How does a small protein grip a surface that is greasy in one place and charged right next door? Our target, a bacterial DUF6883 domain-containing protein, offers strands bearing valine, methionine, isoleucine and tyrosine, bordered by lysines, arginines and glutamates. A binder has to cover the nonpolar patch while accommodating charges that water already serves well.

Here is the target: MKLPENTYIASEKLTKYLLIHRKRNDKSQWLSQAGYTIENWYMLLIDLKKLILSKDAVLVEKTEFGQMYEVRGKLHGPNGKNLSVLTVWMTDFETGNTRFITMYPDKRMVK

And here is the starting minibinder, 77 residues long: DNPYDFPGIPPDLGRRISRDFFDYYEEMKRKRGGDSITGFVAAAVEFVIYHSKDYGLSPDLLENYLNSLYPVWERLQ

Modelled complex:
């Protein structure tokens, strides 16, 4: 099962959260390893959309307000390097709209 | 270094929000499980909807802040 093609990714998730530089808890440092920066933020947007079209979504938590999903895979970044990612999405029960919430390094052990 | 420092949120407010959020998260973990990263994210989504106006923050800003607390959550596991 894949997420809908009209799944929404707010650009502010990228420009005001994921790709901002911070002293602590800085996701931008990790994302920059594959060449994602605030200057080319749209490339991360495109690659996240490609990810959900190619990989199955897994049902995870259900909230009072929506069904949560995770999509795992690899992003092939602008500099040619790959990131193993876990991305988190929610489908709102009232509207049926699906949106991006956040993402993390996928740190599962390879066995 | 202050792990609660986040653009647009004063540090004192960030510490208060974090305390309130982790109290909520621990209660939800007891009620329904969800000690995974997705359980953490689910609690954050709910907390934002219930409480963003209590802190005078937009839902988007609060959501991004809470999800930036992943390293704090990870240390508690």
């Amino acid at each position: 099962m894949k997420l809908p093609e009209n799944t929404y990714i707010a650009s502010e998730k990228l420009t005001k959260y994921l790709l901002i530089h911070r002293k602590r808890n800085d996701k931008s440092q990790w994302l920059s390893q594959a060449g994602y920066t605030i200057e080319n933020w749209y490339m991360l947007l495109i690659d996240l959309k490609k990810l959900i079209l190619s990989k199955d979504a897994v049902l995870v938590e259900k909230t009072e307000f929506g069904q949560m999903y995770e999509v795992r895979g690899k992003l092939h970044g602008p500099n040619g390097k790959n990131l193993s990612v876990l991305t988190v999405w929610m489908t709102d029960f009232e509207t049926g709209n699906t949106r991006f919430i956040t993402m993390y390094p996928d740190k599962r052990m390879v066995k | 270094d202050n792990p609660y420092d986040f653009p647009g949120i004063p540090p004192d407010l960030g510490r208060r929000i974090s305390r309130d959020f982790f109290d909520y998260y621990e209660e939800m973990k007891r009620k329904r499980g969800g000690d995974s990263i997705t359980g953490f994210v689910a609690a954050a989504v709910e907390f934002v909807i219930y409480h963003s106006k209590d802190y005078g923050l937009s839902p988007d800003l609060l959501e991004n802040y809470l999800n930036s607390l992943y390293p704090v959550w990870e240390r508690l596991q």

All the structures and binding effects that follow come from computer models, and none is a laboratory result. The binder lays its second helix across the target's strands, while its third helix and N-terminal loop reach the basic residues alongside. We compare each design with the parent sequence, meaning the best one so far, and mutations carry forward only when a design ranks better.

We begin with glycine 39 to alanine and isoleucine 49 to glycine, both in the second helix. Predicted affinity increases. Gly39 only grazes target Glu61, whereas Ala39 makes a backbone hydrogen bond to it. Position 49 gives up most of its contact with target Phe65. Meanwhile, binder Thr38 gains a hydrogen bond to target Glu61, and binder Tyr50 settles against target Glu64. The helix may be seating itself better, though we cannot credit either mutation alone. Both enter the parent sequence.

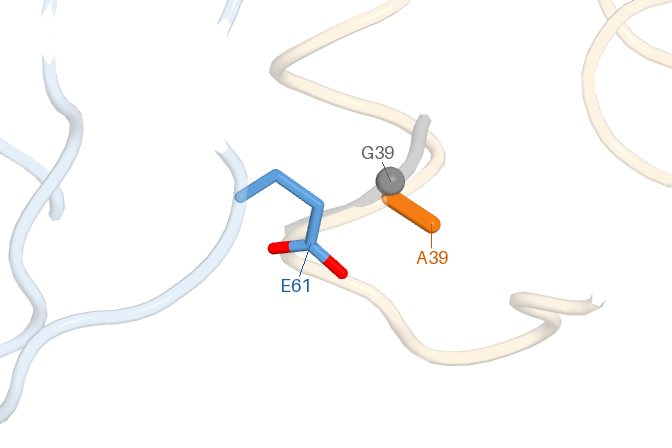
Glycine 39 to alanine beside target Glu61, with the old residue in gray, the new in orange and the target in blue. In every panel, a dashed line is a polar contact in that particular model; a bond that most other predictions lack is treated as absent in the text.

Next comes aspartate 5 to tyrosine, in the N-terminal loop, and the ranking hardly moves. A glancing contact with target Arg22 becomes a backbone hydrogen bond, while binder Asp1 stops resting against target Arg24. Perhaps the two offset each other. The parent sequence stands.

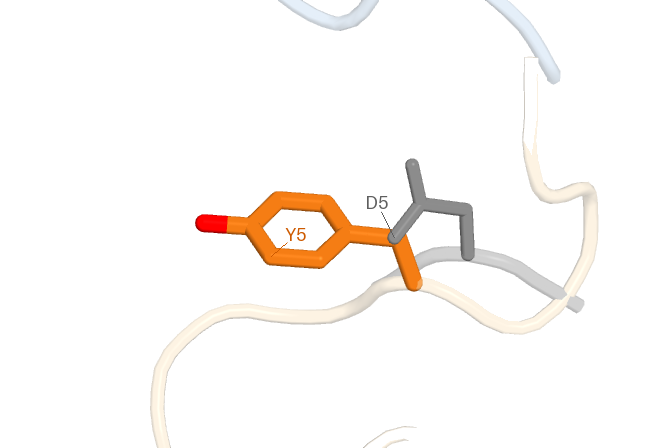
Aspartate 5 to tyrosine, with no target residue near enough to be drawn.

With alanine 39 to arginine and asparagine 64 to arginine, the design ranks worse. Arg39 trades the backbone hydrogen bond to target Glu61 for a salt bridge, and binder Thr38 loses its bond to that glutamate. In the third helix, Arg64 still touches target Tyr17 but drops the hydrogen bond to target Lys13, lying instead against the target's Glu12, Lys13 and Lys16. A positive charge beside lysines is a plausible cost. Neither mutation is kept.

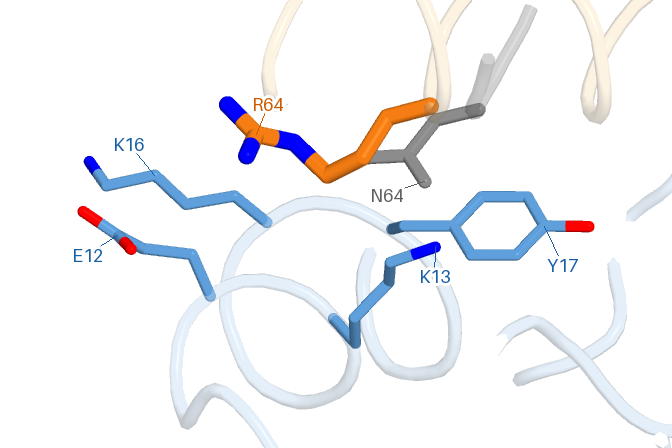
Asparagine 64 to arginine among target Glu12, Lys13, Lys16 and Tyr17.

Now take glutamate 46 to proline, leucine 61 to phenylalanine and asparagine 67 to leucine. Predicted affinity decreases sharply, and we keep the parent sequence. Pro46 loses glutamate's hydrogen bond to the backbone of target Glu64, and proline may also distort the second helix. Leu67, in the third, touches target Tyr17, Ile101 and Thr102, but the hydrogen bonding to target Tyr104 is gone. Position 61 makes no lasting target contact either way.

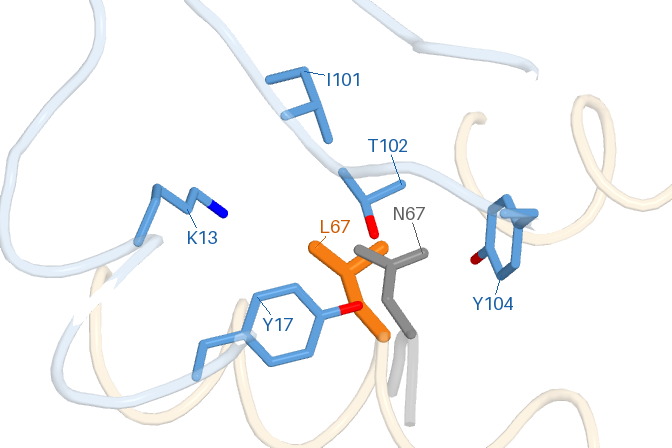
Asparagine 67 to leucine, with target Tyr17, Ile101, Thr102 and Tyr104.

Tyrosine 70 to phenylalanine removes a hydroxyl from the third helix, and this design ranks better. The contacts do not explain why. The ring now only brushes target Tyr104, binder Asn67 loses a hydrogen bond to that tyrosine, and binder Glu74 loses its salt bridge with target Lys107. Phe70 joins the parent sequence.

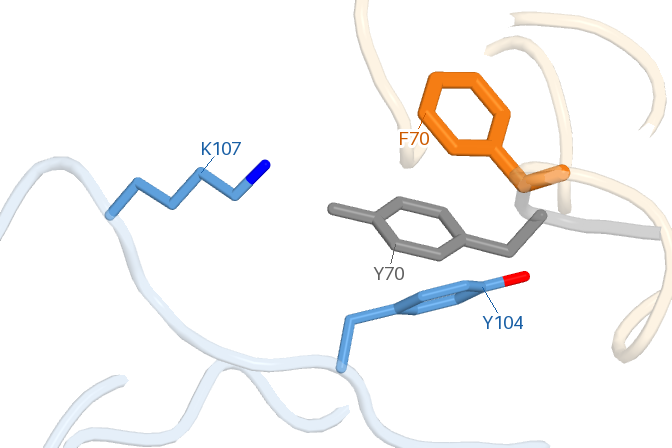
Tyrosine 70 to phenylalanine near target Tyr104 and Lys107.

Serine 18 to alanine with glycine 49 to isoleucine ranks far worse and is set aside. In the parent sequence, Ser18 in the first helix has no stable target contact, and Gly49 just skims target Phe65. The variant cannot be placed reliably on the target, so we have no new contacts to read. Bulk at position 49 may be unfavorable, but the starting design accommodates isoleucine there, and Ala18 could also be responsible.

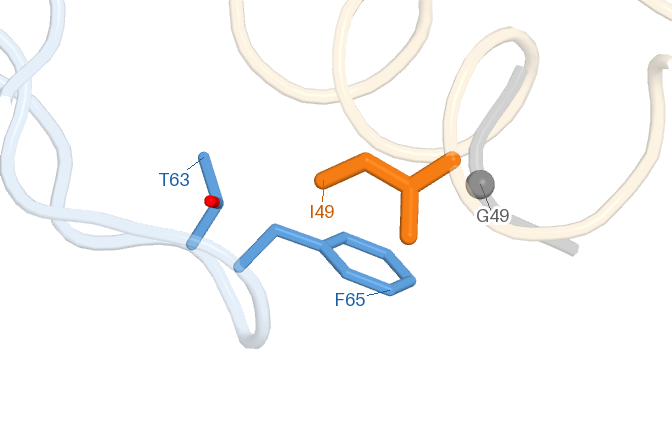
Glycine 49 to isoleucine near target Thr63 and Phe65, with the variant laid onto the earlier design's pose.

For aspartate 1 to glutamate, asparagine 64 to serine and serine 68 to glutamate, predicted affinity decreases. Glu1 lets go of the salt bridge with target Arg24. Ser64 stays against target Tyr17 but loses the hydrogen bond to target Lys13, possibly because it is too short. Glu68, a helical turn along, replaces a hydrogen bond to target Arg22 with a salt bridge and also touches target Tyr17. That new charge pair does not rescue the combination, and all three are dropped.

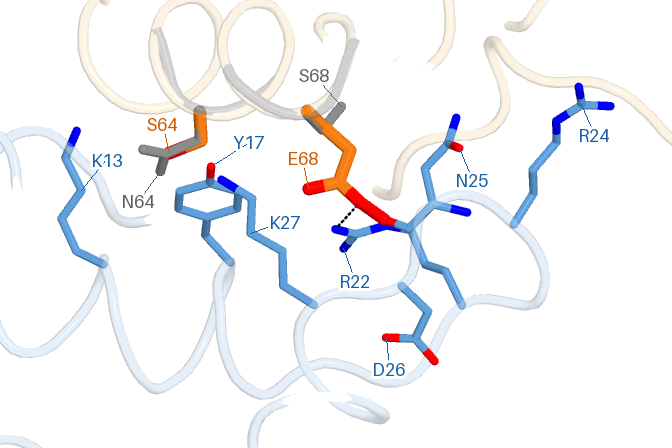
Serine 68 to glutamate and asparagine 64 to serine, with target residues including Lys13, Tyr17 and Arg22.

For tyrosine 25 to alanine, valine 48 to serine and asparagine 64 to aspartate, predicted affinity increases. Positions 25 and 48, in the first and second helices, have no persistent target contact before or after. Asp64 remains against target Tyr17 and turns the hydrogen bond with target Lys13 into a salt bridge. Adding a complementary charge at nearly constant shape is an appealing explanation, but the other mutations may act indirectly: binder Phe70 now rests on target Tyr104, and binder Glu46 bonds to the backbone of target Glu64. All three carry forward.

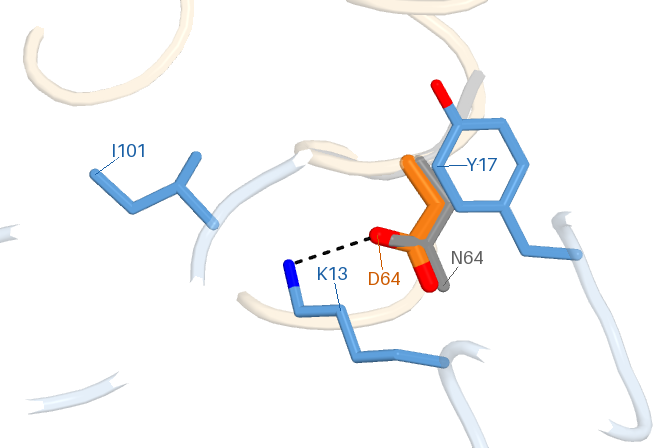
Asparagine 64 to aspartate beside target Lys13, Tyr17 and Ile101.

What about valine 41 to tryptophan? It ranks far worse. Val41 nestles among the target's Met68, Val88, Thr102 and Tyr104. Tryptophan reaches out to target Val60 and Leu86, but its binder neighbors Ile37, Ala39 and Ala42 each lose an interaction. The large ring probably props this part of the helix away from the strands. Valine stays.

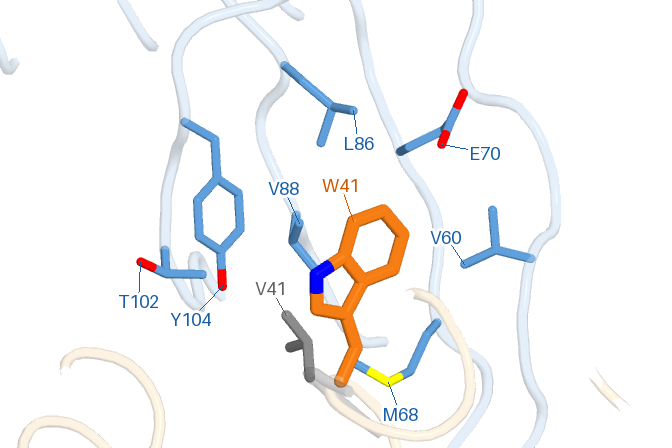
Valine 41 to tryptophan against target Val60, Met68, Leu86, Val88 and Tyr104.

Changing serine 68 to phenylalanine decreases predicted affinity. The ring leans on target Arg22 and Asn25 but cannot make serine's hydrogen bond to the arginine. That looks like a poor exchange at such a polar edge, and serine remains.

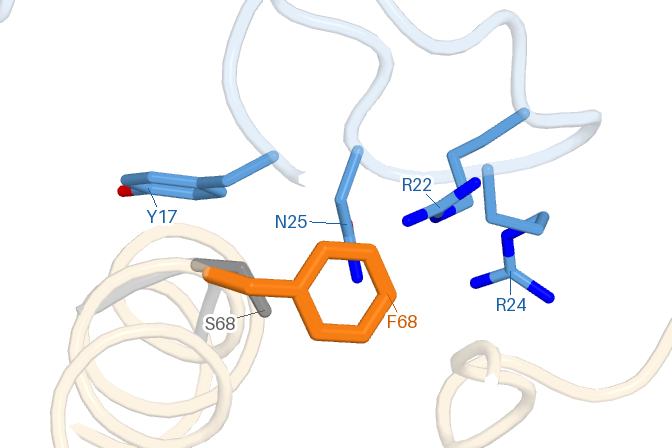
Serine 68 to phenylalanine near target Tyr17, Arg22, Arg24 and Asn25.

Proline 3 to phenylalanine, valine 72 to isoleucine and tryptophan 73 to tyrosine together leave predicted affinity about the same. Phe3 preserves both the contact with target Arg24 and the backbone hydrogen bond to target Asn25, a bond that needs no particular side chain. In the third helix, Ile72 meets that asparagine more fully, while position 73 still has no regular partner on the target. None is adopted.

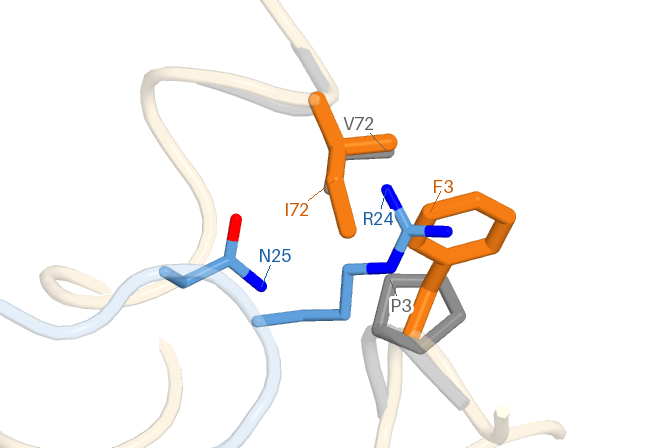
Proline 3 to phenylalanine and valine 72 to isoleucine, with target Arg24 and Asn25.

Aspartate 64 to glutamine, on its own, ranks worse. Glutamine touches target Lys13 and Tyr17, but the salt bridge disappears and no hydrogen bond replaces it. Both the lost charge and the extra length may matter, and the parent sequence keeps aspartate.

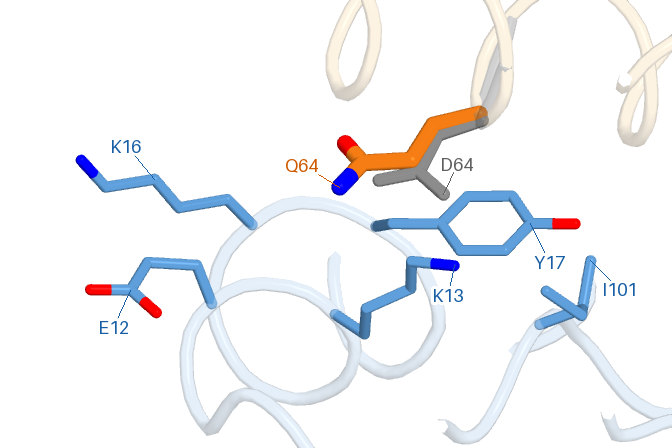
Aspartate 64 to glutamine among target Glu12, Lys13, Lys16, Tyr17 and Ile101.

At the entrance to the second helix, serine 36 to threonine and isoleucine 37 to valine give essentially the same ranking. Threonine still offers a hydroxyl to target Glu61, and valine still covers target Leu86 and Tyr104. The chemistry is conserved, and the parent sequence is unchanged.

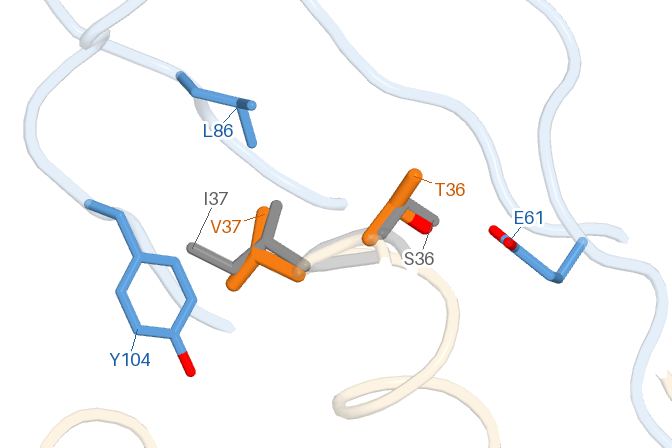
Isoleucine 37 to valine and serine 36 to threonine beside target Glu61, Leu86 and Tyr104.

With aspartate 60 to glutamine, in the third helix, predicted affinity holds roughly level. A faint contact with target Arg99 gives way to contact with target Lys13. Neither side chain forms a salt bridge with the target, which may be why removing the charge matters little. Aspartate stays.

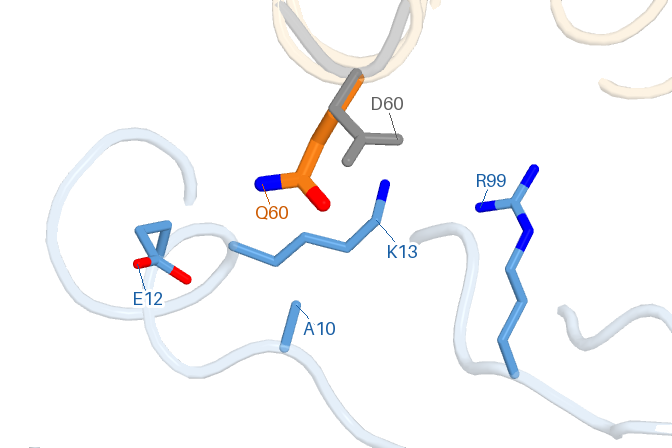
Aspartate 60 to glutamine near target Ala10, Glu12, Lys13 and Arg99.

Pair threonine 38 to serine with serine 68 to aspartate, and the design ranks worse. Ser38 still touches target Val60, but its hydrogen bond moves from target Glu61 to Glu70, and binder Ala39 also loses its bond to target Glu61. Asp68 touches target Tyr17 and converts the hydrogen bond with target Arg22 into a salt bridge. Either the disrupted bonding around target Glu61 or the replacement of Ser68 could be the cost. Both mutations are left behind.

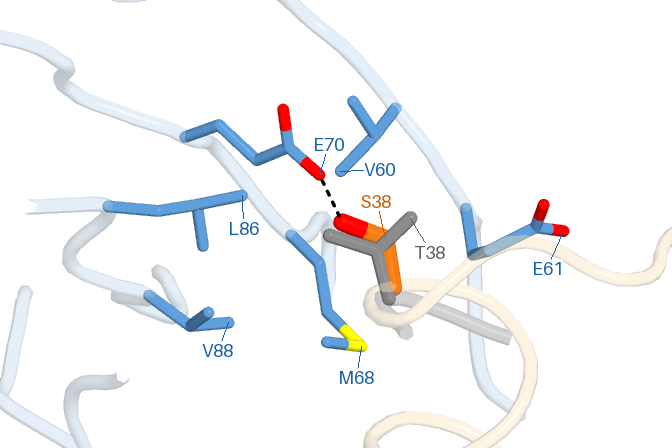
Threonine 38 to serine, with target residues including Val60, Glu61 and Glu70.

Alanine 39 to glycine, aspartate 64 to asparagine and phenylalanine 70 to tyrosine restore three starting residues, and the design ranks about level with the parent sequence, which stands. Gly39 keeps the backbone bond to target Glu61, Asn64 holds target Lys13 by a hydrogen bond in place of the salt bridge, and Tyr70 lies against target Tyr104. Binder Glu46 loses its bond to target Glu64. So Ala39, Asp64 and Phe70 appear dispensable as a set, and the earlier benefit of Phe70 may depend on context.

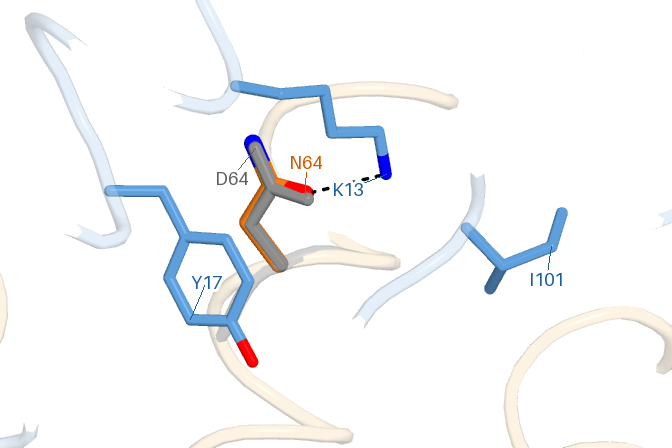
Aspartate 64 to asparagine beside target Lys13, Tyr17 and Ile101.

Phenylalanine 6 to threonine with alanine 42 to tyrosine brings a large decrease in predicted affinity, and neither is retained. In the parent sequence, Phe6 reaches from the loop to target Tyr17 and Arg22, while Ala42 tucks against target Glu61 and Met68. The variant has no dependable binding geometry, so we can only infer that losing the loop's ring, crowding the helix face, or both, spoils the fit.

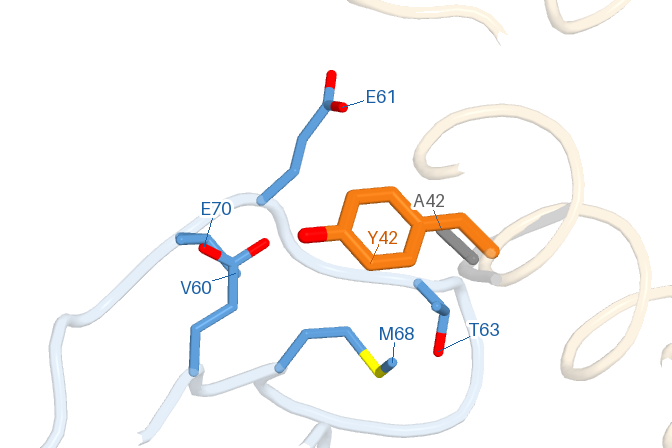
Alanine 42 to tyrosine, with target Val60, Glu61, Thr63, Met68 and Glu70.

The best design overall differs from the start by carrying Ala25, Ala39, Ser48, Gly49, Asp64 and Phe70. It ranks far better than the start, and its interface is predicted with confidence.

Here is its sequence: DNPYDFPGIPPDLGRRISRDFFDYAEEMKRKRGGDSITAFVAAAVEFSGYHSKDYGLSPDLLEDYLNSLFPVWERLQ

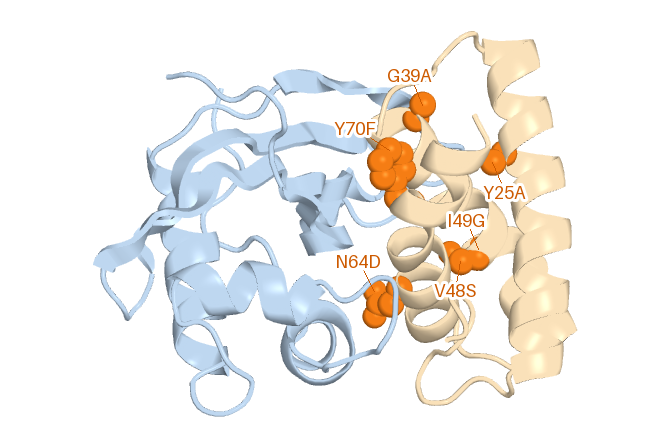
The whole final complex, with the target in pale blue, the binder in pale orange and the side chains that differ from the start as orange spheres.

So what does this target want? Over the strands, the predictions favor compact nonpolar side chains: the binder's Ile37, Val41, Ala42 and Val45, with valine also tolerated at 37. Beside them, they favor serine or threonine at 36 and threonine at 38 to engage target Glu61, and glutamate at 46 to reach the target's backbone. Ala25, Ser48 and Gly49 accompany the best rankings, although none is tested alone.

Along the basic edge, the favored binder pairs Glu63 with target Lys13 and Arg99, offers that lysine a short aspartate or asparagine at 64, and gives target Arg22 a serine at 68, with binder Phe6 alongside. Target Tyr104 is met by binder Asn67 and an aromatic ring at 70.

The clearest things to avoid are tryptophan at 41, glutamine at 64 and phenylalanine at 68. Tyrosine at 42, proline at 46, isoleucine at 49, acids at 68 and the loss of Phe6 or Asn67 are also suspect, though seen only in combinations. Throughout, the predictions favor a close fit with well-placed polar partners, and an added ring or salt bridge is no guarantee of a better design.